# Fitting a nanobody to the strands of an HPr domain

A leucine lies in the middle of this site, a hydrophobic side chain on a strand face otherwise rich in charges. It belongs to the target, a bacterial HPr domain-containing protein, and the binder is a nanobody (VHH). All the structures here, and every gain, loss or tie in binding, come from computation rather than measurement.

Target sequence: MNYGERLVTVENRLGLHARPAAELVKLAAKFESEITISKDEMAVNGKSILGVMTLAAECGSVLLLKAEGADAERAVEELAKLLAHNYQEE

Starting nanobody: QVKLEESGGGLVQAGGSLRLSCAASGSDISSHIFGWFRQAPGKEREFVADISSRDGTTYYADSVKGRFTIYRDNYKNTVYLQMNSLKPEDTAVYYCNAVDSETAAQYWGQGTQVTVSS

Predicted structure:
């Protein structure tokens, strides 16, 4: 089975709060792969807004992205790009 | 517990090369994804490169793609970052990072300074 894993830093100054979390989940939902996002020893479903917000990832947090499925490599690449962007909060 | 020690930093002129090393010790690192991150003065820490635990697949930041190469020597339990065609913009403290791909336990080295003069 296809598999992808990648490290990424949260670049948003206010962290992975509701708005950037919603954009992340929206993107993740476009992929067929299962998506897991982990911070430290906490892992959440990347397609779940409540899961992603539970990470409470602050700016500068390093996350592990994992994907399993036919589009896994593309999924980790696209999600990492989204997380590395600094969203405008105002 | 994994301990990481970076080395190989220093002062180099623009266009030069350096190889950073990240020596890992403490426990089996076969399940760990390794990365290099850097932080320039006044900036946030940014991703440079990583190497997968399972198949050795690598990813690079766009700013270093084609100039930097991450690789692993399993015999020496060491991860490297070969940095070529260095630019003043590459000046930063470079950190080695290891994350257990199963538990997400995360480990950092102390960093090594890279300074690129014009």

Numbering runs sequentially along each chain, not by an antibody scheme. The leucine is target Leu7, with Val62 and Leu64 nearby and Glu5 and Arg6 just before it. The nanobody meets this face with its three CDR loops and part of its framework. Each variant is built on the best design so far, called the parent sequence.

## Around the target's Leu7, Glu41 and Lys66

Benchmarked against the parent sequence, the G35A + A105Y variant ranks lower for predicted binding. In the parent, CDR1 Gly35 grazes target Leu7 and CDR3 Ala105 rests against target Glu41. The variant cannot be placed reliably, so its contacts are unknown. Both replacements add bulk, and either could crowd the interface.

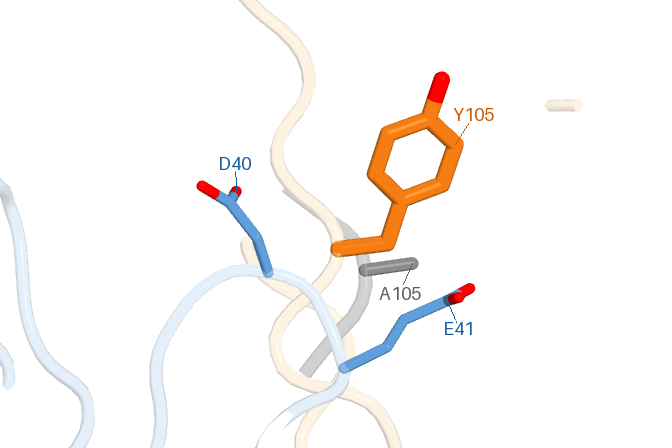
A105Y near target Asp40 and Glu41, with the old side chain gray, the new one orange and the target's residues blue. These views use one predicted model apiece and draw its polar contacts as dashes; the text counts only contacts that most of the models share.

When Y59K + S101Y is introduced into the parent sequence, predicted binding is weakened. CDR2 Tyr59 had leaned on target Arg6, while the backbone of CDR3 Ser101 hydrogen-bonded to target Lys66. No dependable arrangement emerges. Lysine may be repelled by Arg6, or the new ring at 101 may not fit.

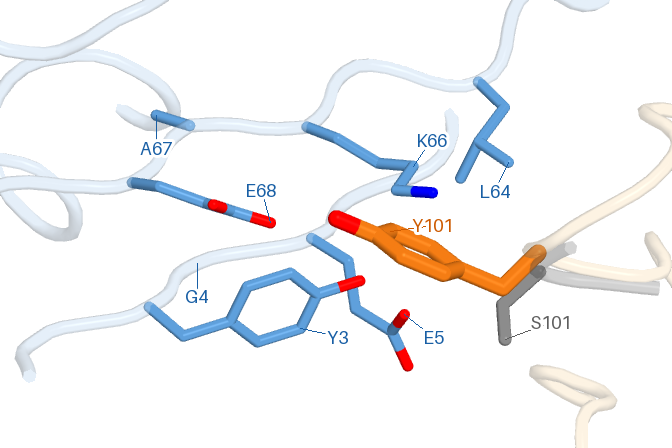
S101Y, with the variant overlaid on the parent's pose, near target Tyr3, Glu5, Leu64 and Lys66.

Here's the takeaway for R54S + A104G: modelled binding deteriorates. CDR2 Arg54 lies against target Tyr3, though close to the like charge of target Lys66, and CDR3 Ala104 brushes target Ser38, Asp40 and Glu41. The variant's placement is uncertain. Serine should remove the repulsion but also the packing, and glycine may loosen CDR3.

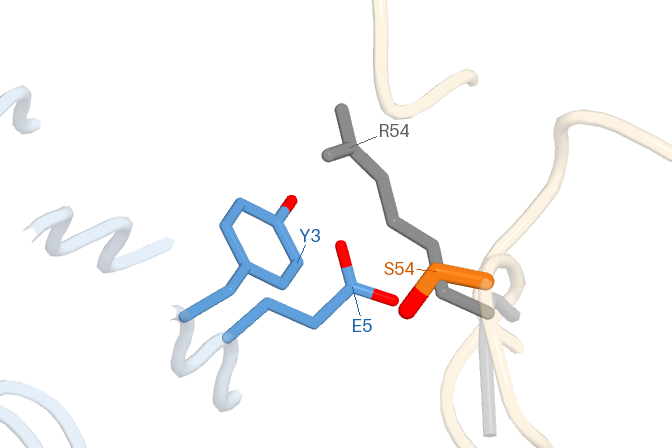
R54S beside target Tyr3 and Glu5.

The G35T + D100N variant's predicted binding underperforms the parent sequence by a wide margin. Binder Gly35 and CDR3 Asp100 make only glancing contact with target Leu7 and Leu64, respectively, and the variant has no trustworthy pose. Such light contacts don't explain the drop, though a branched threonine may need room that glycine does not.

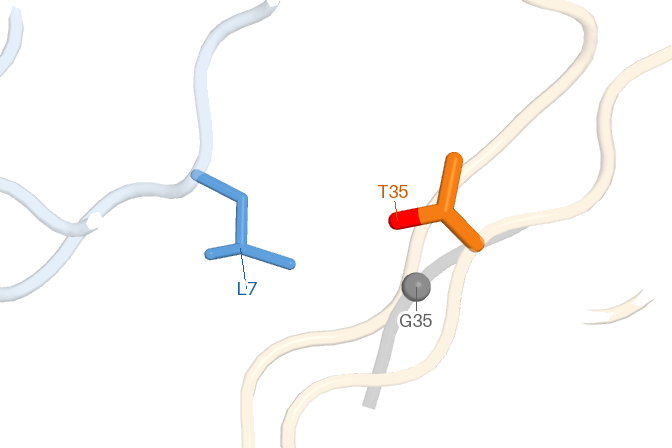
G35T next to target Leu7.

## The target's Glu5 and Asp40

S53T + S101L seems to diminish predicted affinity sharply. CDR2 Ser53 holds target Glu5 through both backbone and side-chain hydrogen bonds, and binder Ser101 supplies the backbone bond to target Lys66. The new complex is too uncertain to read. Threonine keeps the hydroxyl, but its methyl may disturb the geometry, and leucine may suit these charged surroundings poorly.

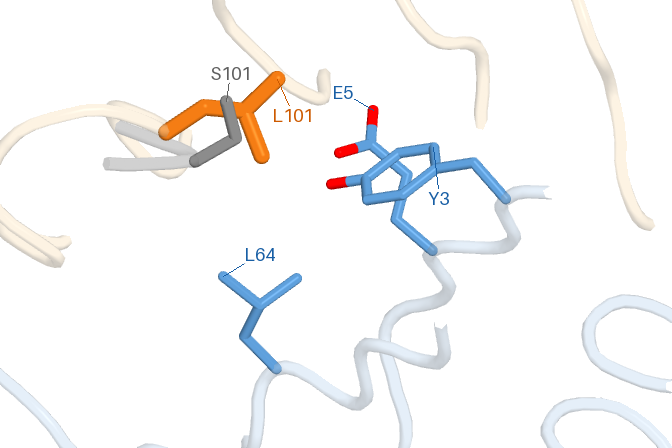
S101L, with the variant superimposed on the parent's pose, near target Tyr3, Glu5 and Leu64.

If Y59S + S101R is made, the binder is expected to bind the target about equally well. Binder Ser59 still touches target Arg6. The new Arg101 keeps the backbone bond to target Lys66 and lies along target Glu5, forming a salt bridge. However, binder Ile33 and Asp50 lose their packing against Arg6, and binder Ser53 loses its backbone bond to Glu5. Gains and losses may cancel, and the parent stays. Evidently, position 101 can accommodate a long side chain.

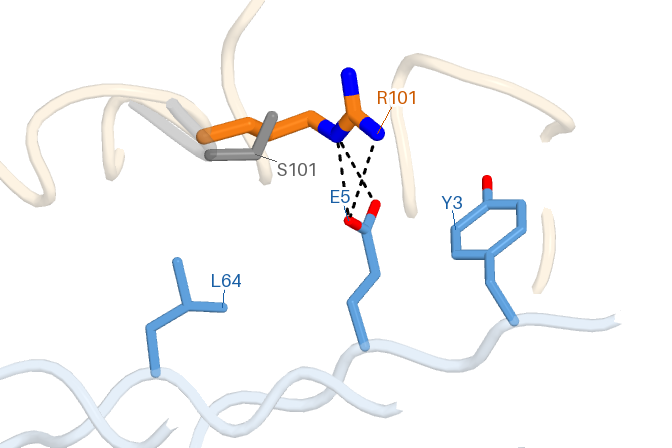
S101R near target Tyr3, Glu5 and Leu64.

Benchmarked against the parent sequence, the S52N + S53N variant ranks far lower for computed binding. Both CDR2 serines hydrogen-bond to target Glu5, and Ser52 also sits snugly against it. The variant finds no convincing position. Asparagine can donate hydrogen bonds too, but its longer reach probably misplaces them around the carboxylate.

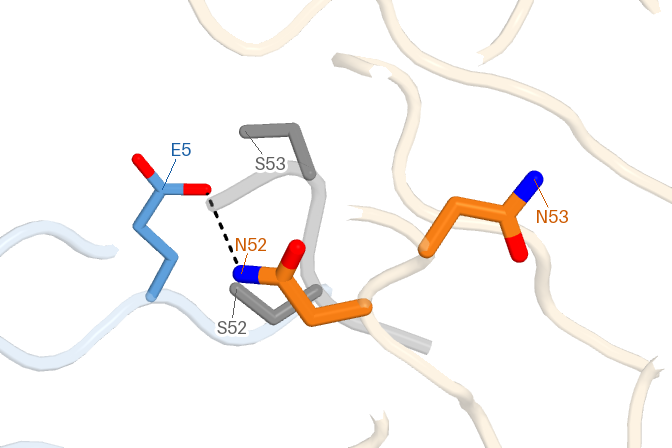
S52N + S53N around target Glu5.

When S31R + Q106E is introduced, predicted binding is left essentially unchanged, and the parent is kept. CDR1 position 31 has no lasting target contact as either residue. CDR3 Gln106 had rested on target Val62 and hydrogen-bonded to its backbone, whereas Glu106 gives that up and sits near the like charge of target Asp40. A new backbone-to-backbone bond between binder Ala104 and target Glu41 may compensate.

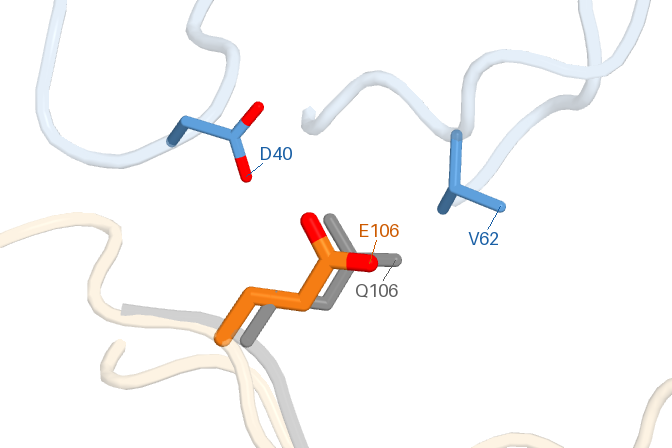
Q106E with target Asp40 and Val62.

## Along the strand from target Glu5 to Leu7

Here's the takeaway for I33Y + A105M: predicted binding deteriorates severely. CDR1 Ile33 spans target Glu5, Arg6 and Leu7, while binder Ala105 meets target Glu41. The variant yields no reliable contacts. A tyrosine ring may be too broad for the isoleucine's space, although the longer methionine could also be responsible.

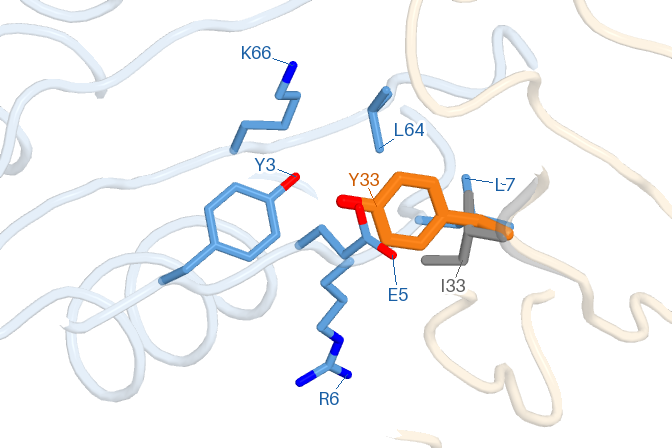
I33Y, with the variant overlaid on the parent's pose, near target Glu5, Arg6, Leu7 and Leu64.

The S101D + A104P variant's modelled binding falls far short of the parent sequence. Binder Ser101 had its backbone bond to target Lys66, and binder Ala104 skimmed the target around Glu41. How the variant sits is unresolved. Aspartate would bring negative charge near target Glu5, and proline restricts the CDR3 backbone, so either is a plausible cause.

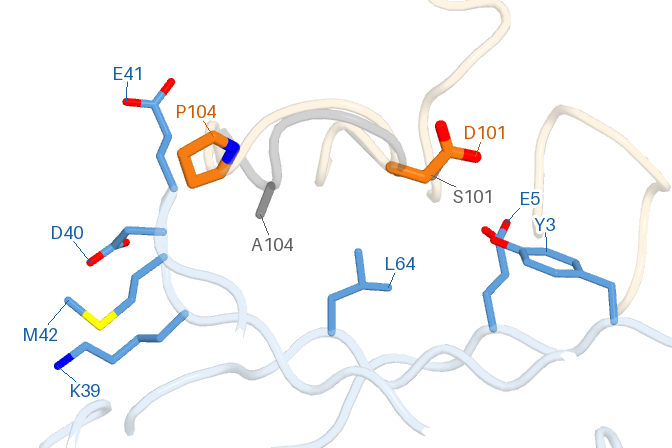
S101D + A104P, with the variant superimposed on the parent's pose, near target Glu5, Asp40, Glu41 and Leu64.

D50I + S53N seems to diminish predicted affinity greatly. CDR2 Asp50 nestles against target Arg6 and Leu7 and hydrogen-bonds to the Leu7 backbone, a bond an isoleucine side chain cannot make. Binder Ser53, a partner of target Glu5, changes too. With no credible pose, the two effects cannot be separated.

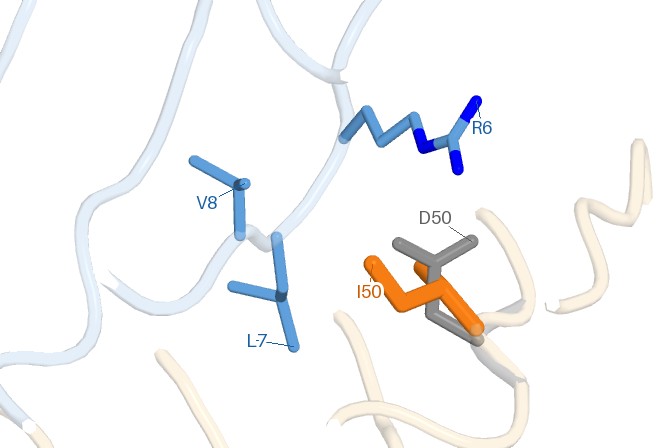
D50I, with the variant overlaid on the parent's pose, beside target Arg6, Leu7 and Val8.

If I33H + R54W is made, the binder is expected to bind the target worse. It also moves to a different pose. Binder residue 33 leaves target Glu5, Arg6 and Leu7 for Ile49 and Leu50, while binder residue 54 leaves target Tyr3 for Ala22 and Lys26. The move suggests that one or both rings suit the original site poorly.

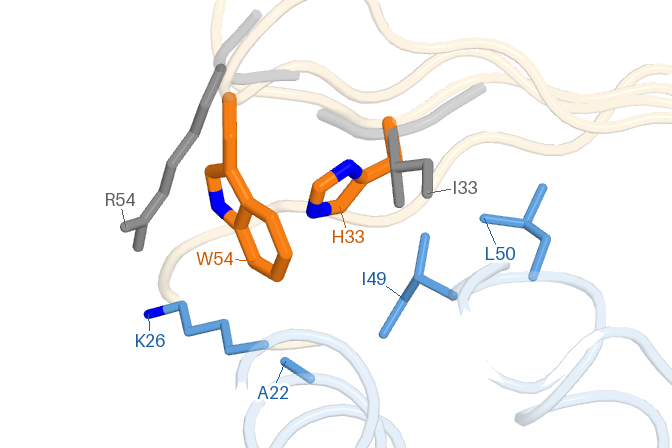
I33H + R54W, with the old binder laid onto the new pose, near target Ala22, Lys26, Ile49 and Leu50.

## The target's Glu73 and Arg6

Benchmarked against the parent sequence, the H32Y + Y59H variant ranks higher for predicted binding, and it becomes the new parent. CDR1 position 32 has no persistent target contact before or after. Binder His59 keeps the tyrosine's contact with target Arg6 and adds a hydrogen bond to Glu73 on a target helix. Binder Asp55 also ceases to sit near Glu73's like charge. The smaller ring plausibly positions a donor better, though Tyr32 could contribute indirectly.

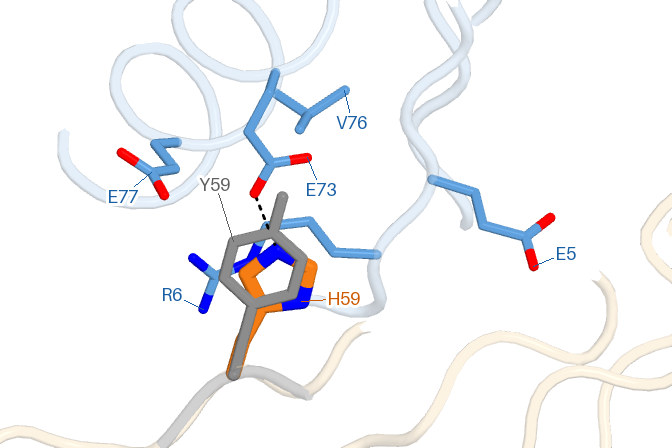
Y59H near target Arg6, Glu73, Val76 and Glu77.

When D28T + H59Y is introduced into this parent sequence, computed binding is weakened. CDR1 position 28 makes no regular target contact either way. The restored Tyr59 touches target Arg6 and Val76 but lacks the Glu73 bond. Binder Glu44 gains contact with target Cys59, while binder Ile33 slips off Arg6 and binder Ser53 loses its bonds to target Glu5. Since Tyr32 is still present, this supports a role for His59, although D28T prevents a clean test.

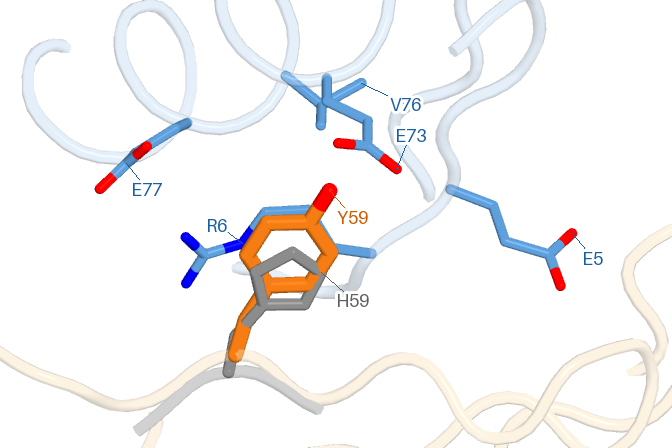
H59Y near target Arg6, Glu73, Val76 and Glu77.

Here's the takeaway for F34M + D100R: predicted binding improves, and both replacements join the parent sequence. CDR1 Phe34 grazed target Leu7, whereas Met34 has no consistent contact. Binder residue 100 only brushes target Leu64, before and after. The gains appear in the binder's framework: Glu44 meets target Cys59, the Arg45 backbone hydrogen-bonds to target Thr9, and Phe47 settles against target Arg6, which binder Ile33 leaves. The replacements may subtly reseat the nanobody, or arginine may suit the nearby target acids, but neither explanation is established.

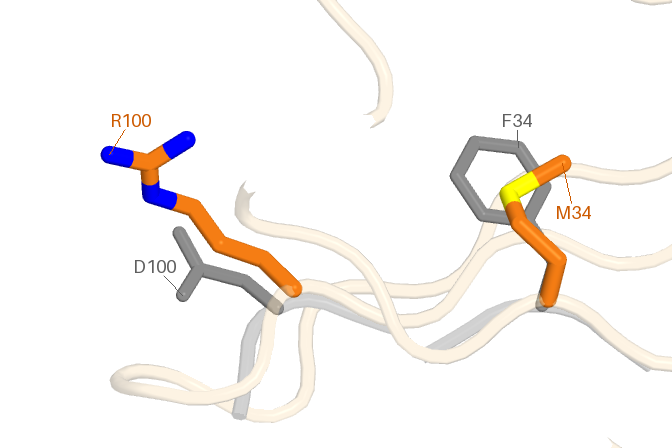
F34M + D100R, with no target residue close enough to be drawn.

The G35V + D50E variant's predicted binding badly underperforms the parent sequence. Binder Gly35 lies just within reach of target Leu7, and binder Asp50 bonds to that residue's backbone while touching target Arg6. The variant cannot be positioned with confidence. Glutamate keeps the charge but may overshoot the bond, and valine may crowd Leu7.

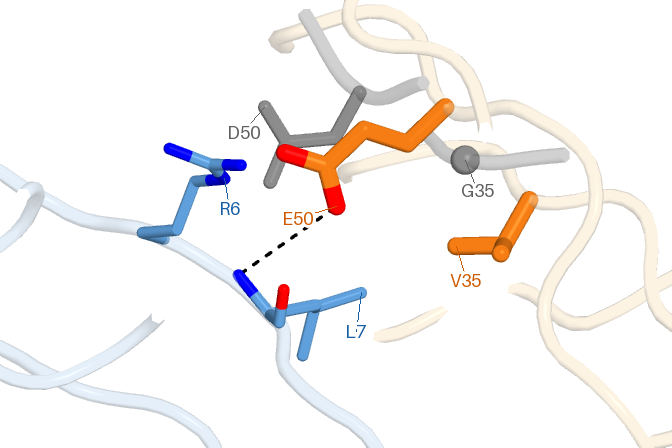
G35V + D50E beside target Arg6 and Leu7.

## The interface as a whole

The best design carries H32Y + F34M + Y59H + D100R. Its predicted binding ranks far above the start, and its modelled interface is moderately confident.

Final nanobody: QVKLEESGGGLVQAGGSLRLSCAASGSDISSYIMGWFRQAPGKEREFVADISSRDGTTHYADSVKGRFTIYRDNYKNTVYLQMNSLKPEDTAVYYCNAVRSETAAQYWGQGTQVTVSS

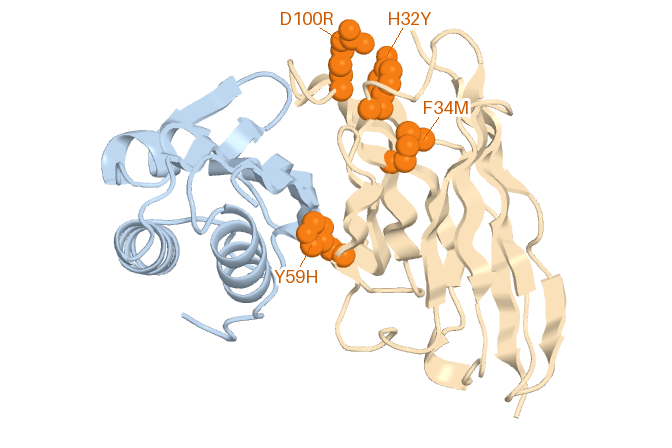
The whole final complex, with the target pale blue, the binder pale orange and the side chains that differ from the start as orange spheres.

The predictions favor hydrophobic cover for target Leu7, Val62 and Leu64, supplied by binder Ile33, Phe37, Phe47, Val99 and Trp108. Of these, only Ile33 is varied. Around that core they favor short polar side chains: binder Asp50 for the target's Leu7 backbone, and Ser52 and Ser53 for target Glu5. Binder Ser101 also bonds to Glu5 in the final model, while its backbone holds target Lys66. At the edges, binder His59 offers a compact hydrogen-bonding ring to target Glu73, and binder Arg54 lies against target Tyr3. Met34 and Arg100 are favored as a pair, apparently indirectly.

Because every replacement comes with a partner, the cautions are inferences. The predictions argue against any side chain at binder position 35, rings at 33, replacing Asp50, and enlarging Ser52, Ser53 or Ala105. They also discourage glycine or proline at 104, and tyrosine, leucine or aspartate at 101, where arginine is tolerated. Overall, they favor a close hydrophobic fit bordered by small, well-placed hydrogen-bonding groups.